# A nanobody against a CENP-V/GFA domain protein

The target was a CENP-V/GFA domain-containing protein from Pseudomonadota, possibly a single domain of the full protein.

Target sequence: MSKIYTGGCLCGSIRFTATNPNNSHTCSCDICRKHTGAPTVVWIEFNAGNVEWTGKSGKPTTWRSSDTSSRAFCQQCGSSVGAIDDAPVIALLVGGFDDPNDADLAPEFHSFTDMQPTWWQKEVN

Starting nanobody sequence: DVQLVESGGGLVQAGGSLRLSCAASGFTFSRHNMYWGRQAPGKGREWVSFIGFGGKLIAYASSVKGRFTISRDNAKNTLYLQMNNLKPEDTALYYCAKGPEHGSFAVDSWGQGTQVTVSS

In silico complex, binder last:
């Protein structure tokens, strides 16, 4: 039986359940940084049929970011939630998961590391 | 330069099979999500199938599920679409497409396509 992951936006209007995470990876590209405000983010990809929107607002609001995909967010509180492909594939941000510590959510790859701020990995006391 | 070159199209009777190939070059194939799409005359472009760079995430349009199989051979830099039990409504220009390196859902390059024609 597949483990069920849960999460949502800050205010709780957008909630999800998800199973069978794949292709966990970081992305530091320009679009991801501007969409989320973070210097890098972790995406986890799911077949869309494995994601159910369980919150009172139903599906998140989307903004068309390319010819084939949209960025998903909560209209009430502004939280970035995910990215939705025209194919039935959904990427969810690890920061929206209720328990982000599961090893299956850890990134296996890094994308667009050349676009990270040059100070990003600098040690901080 | 990124190049995506499709082959394997042709004329086939309804109920028949074809195997499409997409030869990829100019990028690290194994790091990118890959797609098959199609466009019938007078219609918009529609997605057909998706395979993630990790090879585990696979999706199909409902109209082709159970009949088509997407696969990739990262050693040969080649994407495949096995099409079985073909129907006249599958007639279209079929093209492969790539996403950006290591995820992020957006197609950034398209092939020119290979014609598939299914006669009744």
């Amino acid at each position: 039986m597949s483990k069920i992951y849960t999460g949502g936006c800050l205010c709780g209007s957008i909630r999800f359940t998800a199973t069978n995470p794949n292709n966990s990876h970081t992305c530091s590209c320009d679009i991801c940084r501007k969409h989320t405000g973070a210097p890098t983010v972790v995406w986890i990809e799911f077949n869309a049929g494995n994601v159910e929107w369980t919150g009172k607002s139903g599906k998140p609001t989307t903004w068309r970011s390319s010819d084939t995909s949209s960025r998903a967010f909560c209209q009430q509180c502004g939280s970035s939630v995910g990215a939705i492909d025209d194919a039935p594939v959904i990427a969810l941000l690890v920061g929206g998961f209720d328990d982000p510590n599961d090893a299956d959510l850890a990134p296996e790859f890094h994308s667009f590391t050349d676009m990270q701020p040059t100070w990003w990995q600098k040690e901080v006391n | 330069d990124v190049q995506l070159v499709e082959s394997g199209g042709g004329l086939v009777q309804a109920g028949g099979s074809l195997r499409l190939s997409c030869a990829a070059s100019g990028f690290t194939f194994s790091r990118h999500n890959m797609y098959w799409g199609r466009q019938a005359p007078g219609k918009g472009r529609e997605w057909v199938s998706f395979i993630g760079f990790g090879g585990k995430l696979i999706a199909y349009a409902s109209s082709v599920k159970g009949r088509f199989t997407i696969s990739r051979d990262n050693a040969k830099n080649t994407l495949y679409l096995q099409m079985n039990n073909l129907k006249p409504e599958d007639t279209a220009l079929y093209y492969c497409a790539k996403g950006p390196e290591h995820g992020s859902f957006a197609v950034d390059s398209w092939g020119q396509g290979t014609q598939v024609t299914v006669s009744s």

The site combined target strand residues, including H25, W43, E45 to N47, S69, D85, V89 and F109 to S111, with target loop residues such as N22, N23, T68, D86 to P88 and F112. Numbering runs sequentially along each chain and follows no antibody scheme. Residues not marked as the target's belong to the nanobody.

All structures and binding outcomes here are predictions, with no affinity measurements behind them. A script chose the substitutions, and each mutant was compared with its parent, the best design at that point.

## CDR2 and the neighboring loops

A59→L made no appreciable difference to predicted binding, and the starting design remained the parent. In CDR2, A59 rested against target P88, and the longer leucine also reached target N47. That gain may have been offset elsewhere, as framework W47 lost contact with target D86 and H102 lost its backbone hydrogen bond to target H25.

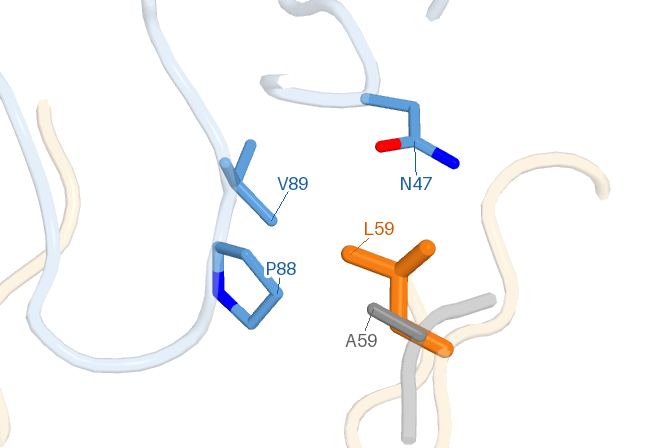
A59→L is shown with the old side chain in gray, the new one in orange, and target N47, P88 and V89 in blue. In every panel, a dashed line is a polar contact in that particular model; the discussion ignores those that don't recur across predictions.

F53→Y with E101→H was computed to be neutral and was not kept. The tyrosine preserved the CDR2 contacts with target N23 and F109 and added a hydrogen bond to target E108. In CDR3, H101 lay against target S111 and F112, where E101 had made a backbone hydrogen bond to that serine. Backbone bonds to target H25 and T68 also disappeared, perhaps cancelling the gains.

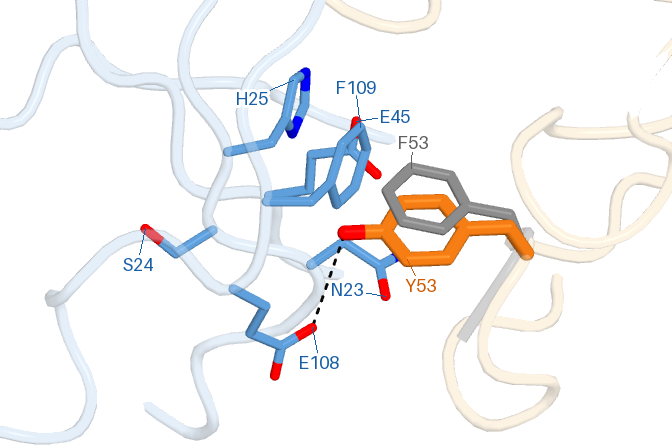
F53→Y is shown near target N23, H25, E108 and F109.

The mutant carrying K56→L, H102→L and A106→L underperformed in silico. In the parent, K56 only grazed target N22, A106 sat loosely by target S66, T68, S69 and D85, and H102 made a backbone hydrogen bond to target H25. Leucines may suit these polar surroundings poorly, but the mutant could not be placed reliably on the target.

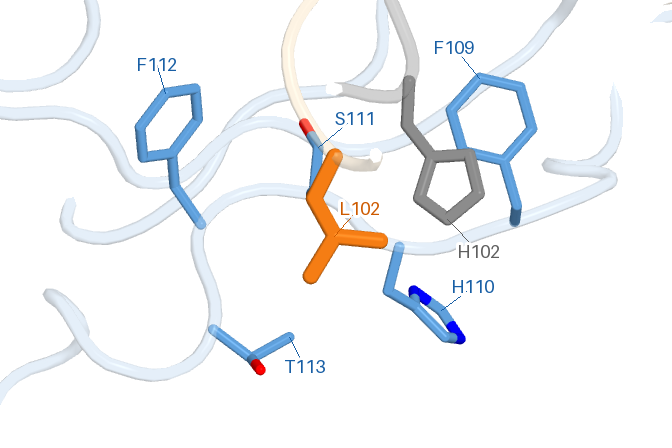
H102→L is shown beside target F109 through T113.

Together, F53→V, K56→G and A106→R were predicted to diminish binding. Valine removed the ring that had met target N23 and F109, glycine made CDR2 more flexible, and arginine put a long, charged side chain near target T68 and D85. No dependable complex emerged to show which change mattered.

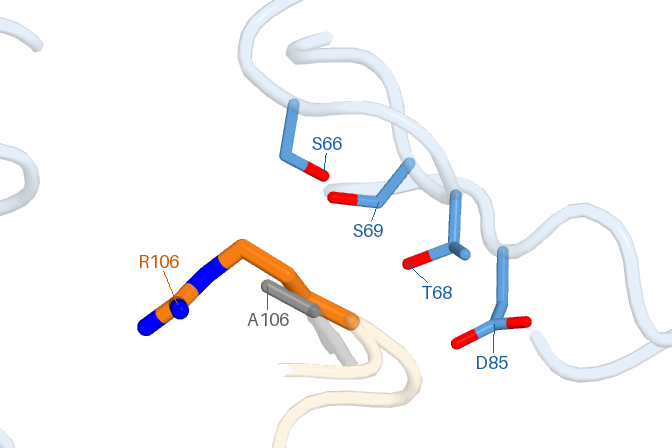
A106→R is overlaid on the parent's pose, with target S66, T68, S69 and D85.

For F50→W with L57→I, both in CDR2, the predicted effect was negative. F50 had leaned on target V89, while L57 had fitted among target N22, E45, F46, N47 and V89. Both replacements were hydrophobic, so the larger ring or the altered branching may have spoiled the fit, though the mutant's placement was uncertain.

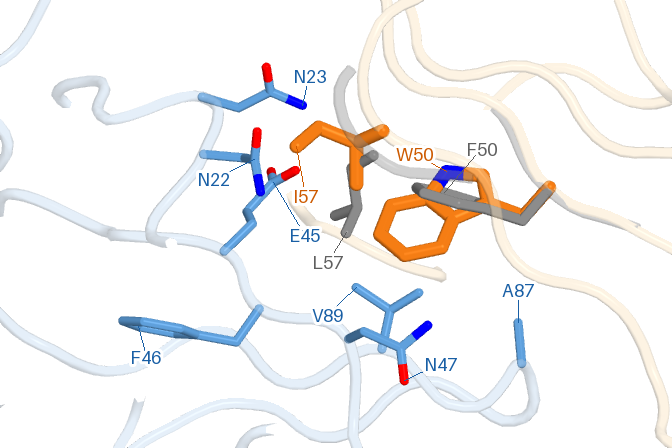
L57→I and F50→W are overlaid on the parent's pose, near target N22, E45 to N47 and V89.

The combination of N33→M, L57→F and S104→Y was computed to be unfavorable. N33 in CDR1 and S104 in CDR3 had lightly brushed target E45, which L57 contacted more fully. Enlarging all of them could have crowded that glutamate, but there was no trustworthy structure to confirm it.

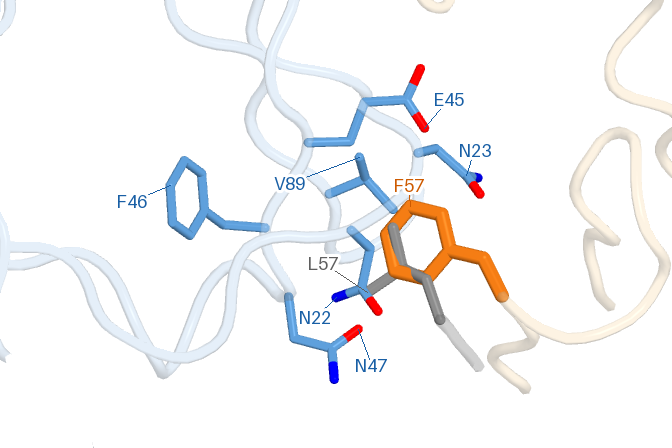
L57→F is shown among target N22, E45, F46, N47 and V89.

On its own, Y35→G was predicted to diminish binding. This CDR1 tyrosine had lain against target D85 and hydrogen-bonded to it. Glycine offers neither a ring nor a hydroxyl, and the mutant found no well-defined position on the target. The tyrosine may also have supported the nanobody's own loops.

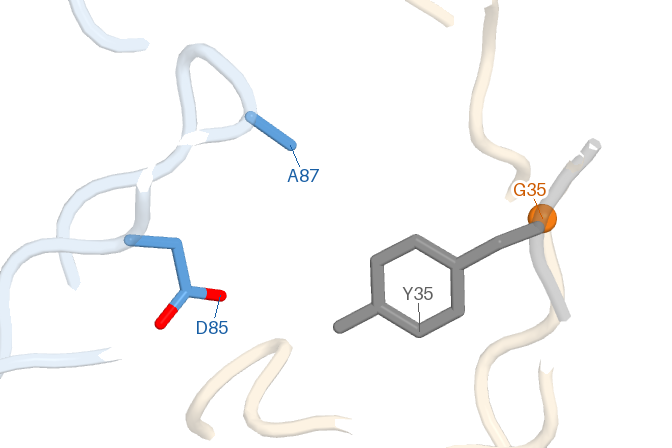
Y35→G is shown with target D85 and A87.

## Around target N23, H25 and F109

The F53→W mutant outperformed the starting design in silico and became the parent. Tryptophan kept the contacts with target N23 and F109 and extended to target H25, plausibly because its larger ring system spanned more of the patch. S104 gained hydrogen bonds to target H25 and E45, and F105 gained a backbone bond to target T68. Meanwhile, H102 and V107 gave up their backbone bonds to target H25 and T68, respectively.

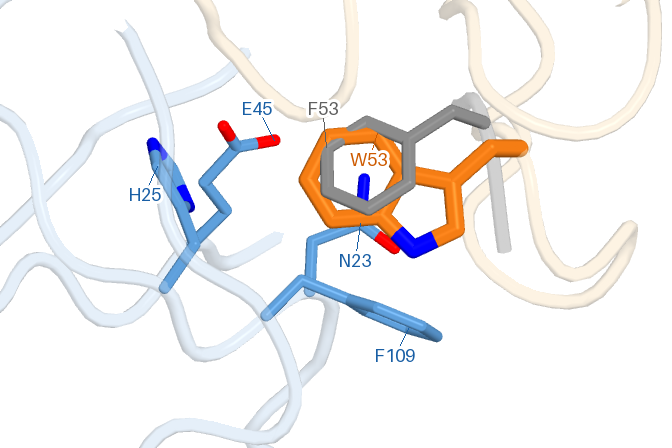
F53→W is shown with target N23, H25, E45 and F109.

N33→S with V107→S had a strongly negative predicted effect. In the new parent, N33 hydrogen-bonded to target N23, and V107 in CDR3 sat against target T68. Serine may have been too short for the first role and too small and polar for the second. The mutant's own contacts could not be assigned with confidence.

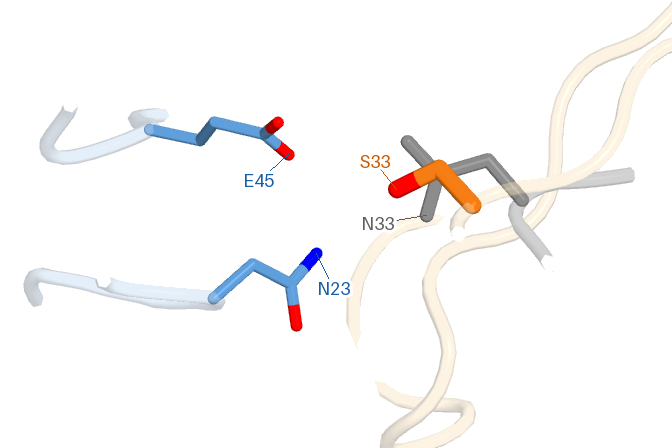
N33→S is shown beside target N23 and E45.

Pairing G54→N with H102→Y was predicted to boost binding, and both were carried forward. Position 54 in CDR2 only skimmed target N23 before and after, and Y102 met target F109 as the parent's histidine had. Tyrosine may be a better partner for that aromatic ring, but the similar contacts did not explain the gain or single out either substitution.

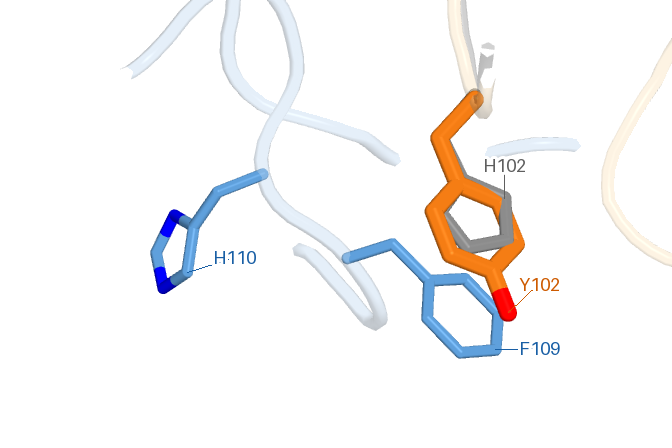
H102→Y is shown next to target F109 and H110.

## CDR3 and CDR2 against the target's strands

Y102→L with F105→L was computed to be highly unfavorable. L102 still touched target F109 and took over the backbone bond to target S111 from E101. F105 had contacted target W43, A83 and A91, with backbone bonds to target S66, T68 and S69. L105 lacked those bonds and lay against target E45, D85, V89 and A91. N33 also lost its bond to target N23, and W53 its contact with target H25, suggesting a wider shift in the interface.

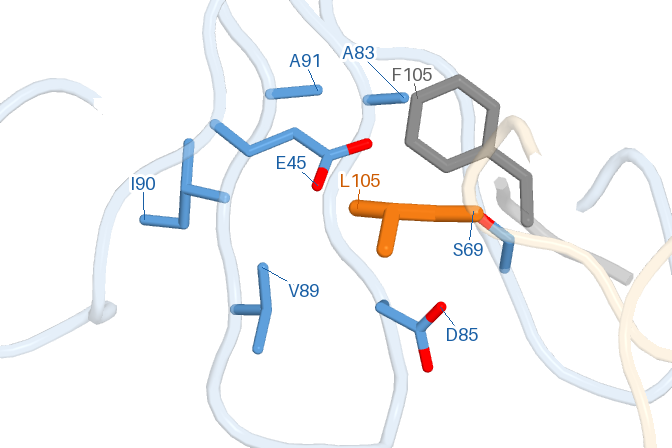
F105→L is shown among target E45, S69, A83, D85, V89 and A91.

With W53→F and L57→S, the mutant underperformed badly in silico. Phenylalanine restored the smaller ring that had not reached target H25, while serine removed most of the side chain lying across target N22 and E45 to N47. Losing that nonpolar bulk is a plausible cause, although no convincing binding mode was obtained.

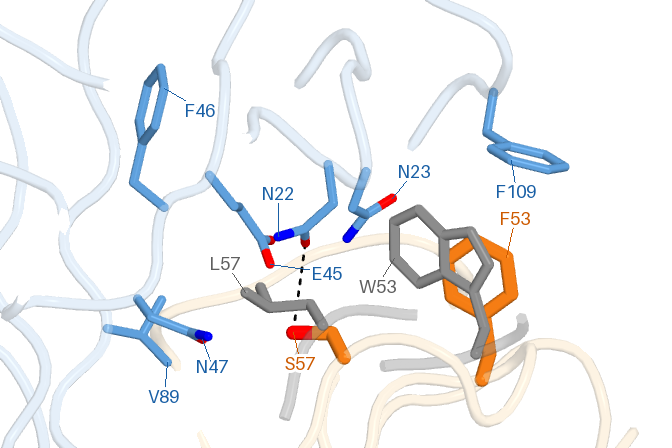
L57→S and W53→F are shown with target N22, N23, E45 to N47 and F109.

The predicted effect of W53→F, F105→S and A106→H together was positive, and this mutant became the parent. F53 retained target N23 and F109 but not target H25. S105 made only glancing contacts where phenylalanine had met target W43, A83 and A91, and H106, like alanine, scarcely reached target T68.

The gains appeared elsewhere. N33 switched its hydrogen bond from target N23 to target E45, and S104 settled against the same glutamate, although F50 lost contact with target A87. A smaller residue at 105 may have let CDR3 sit differently, but no substitution could be credited alone.

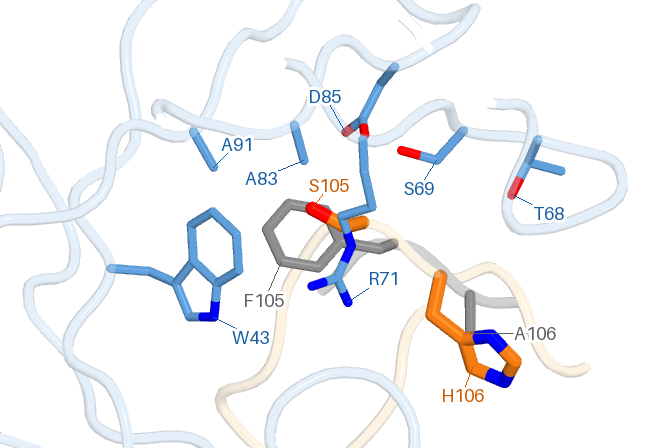
F105→S and A106→H are shown near target W43, T68, S69, A83, D85 and A91.

S105→L alone was predicted to diminish binding. Unlike the loosely placed serine, leucine reached target W43 and made a backbone bond to target S69, and Y35 regained its contact and hydrogen bond with target D85. However, S104 lost its hydrogen bond to target H25. That bond, or the loop shape supporting it, may have been worth more than the added contacts.

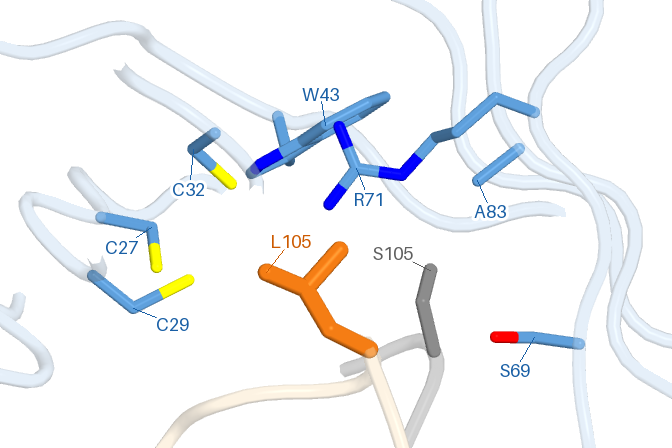
S105→L is shown with target W43, S69, R71 and A83.

## Across target E45, T68 and F109

Combining L57→F, Y102→H and G103→P was computed to be strongly unfavorable. L57 had covered target N22 and E45 to N47, while Y102 had met target F109 and made a backbone bond to target N23. G103 had lain just within reach of target H25, E45 and S111. Proline restricts the backbone and could have distorted CDR3, but the complex was too uncertain to separate this from the other changes.

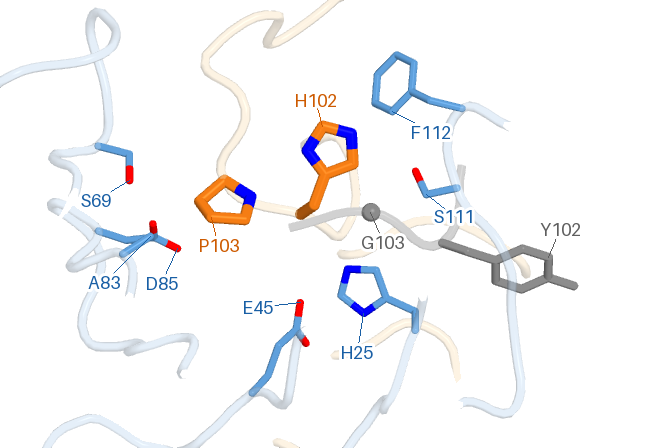
Y102→H and G103→P are overlaid on the parent's pose, with target H25, E45, S111 and F112.

N33→Y with V107→T was predicted to diminish binding sharply. The parent's N33 hydrogen-bonded to target E45, where a tyrosine may have been too bulky. Threonine kept roughly the shape of V107 but added polarity to the side chain that had faced target T68. The modelling did not settle on an arrangement for this mutant.

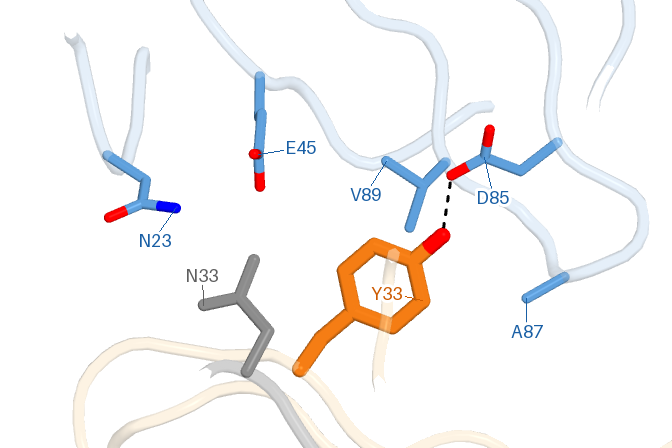
N33→Y is shown near target N23, E45, D85, A87 and V89.

The mutant with L57→W, S105→L and H106→F underperformed by a wide margin in silico. L105 contacted target W43 and A83 and made a backbone bond to target S69, F106 reached target F112, and V107 gained a backbone bond to target T68. W57, however, exchanged target N47 for target V89, and the backbone bond from I58 to target N47 vanished. N33 lost its bond to target E45, and S104 no longer lay snugly against it. The extra hydrophobic contact apparently could not make up for these losses.

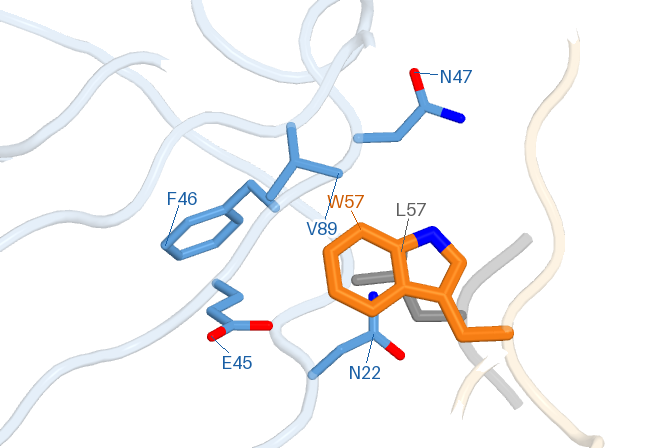
L57→W is shown among target N22, E45, F46, N47 and V89.

For L57→W, Y102→L and V107→I, the predicted effect was strongly negative. These substitutions enlarged the side chains facing target N47 and T68 and removed the aromatic ring beside target F109. Crowding or lost ring contact could have been responsible, but without a credible bound model the cause stayed open.

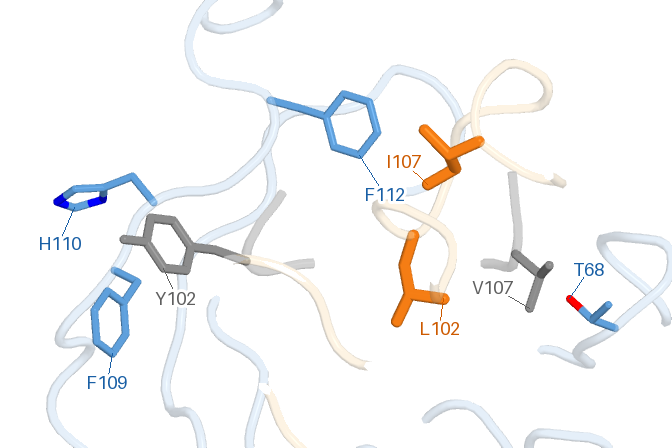
Y102→L and V107→I are overlaid on the parent's pose, with target T68, F109, H110 and F112.

## The whole interface

The best design overall came from the W53→F, F105→S and A106→H mutant. With position 53 back at phenylalanine, it differed from the start by G54→N, H102→Y, F105→S and A106→H. It far outperformed the starting design in silico, and its interface was predicted with moderate confidence.

Final nanobody sequence: DVQLVESGGGLVQAGGSLRLSCAASGFTFSRHNMYWGRQAPGKGREWVSFIGFNGKLIAYASSVKGRFTISRDNAKNTLYLQMNNLKPEDTALYYCAKGPEYGSSHVDSWGQGTQVTVSS

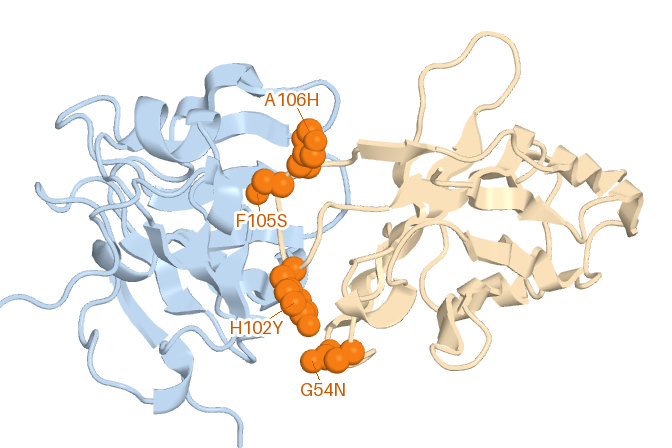
The final complex is shown with the target in pale blue, the nanobody in pale orange, and the side chains that differ from the start as orange spheres.

## What this target wants from a binder

The predictions favored aromatic side chains at 53 and 102, against target N23 and F109. Tryptophan beat phenylalanine at 53 in the starting background, but phenylalanine served in the best design. Tyrosine was preferred at 102, although it was never tested alone.

They also favored moderately sized aliphatic residues, with L57 across target N22 and E45 to N47, and V107 against target T68. Every mutant that changed either one underperformed, always with other substitutions present. Y35, W47, F50 and A59 covered target D86 to V89, and P100 met target F112.

Around target E45, the preference was for small polar residues. N33 and S104 hydrogen-bonded to the glutamate, and S104 also bonded to target H25. Backbone bonds from I58, E101 and Y102 to target N47, S111 and N23 completed the interface.

The predictions argued against stripping Y35 to glycine, using leucine in place of S105, and combinations that replaced N33 or G103. Added hydrophobic bulk was disfavored when it came at the cost of hydrogen bonds to target H25, E45 or N47.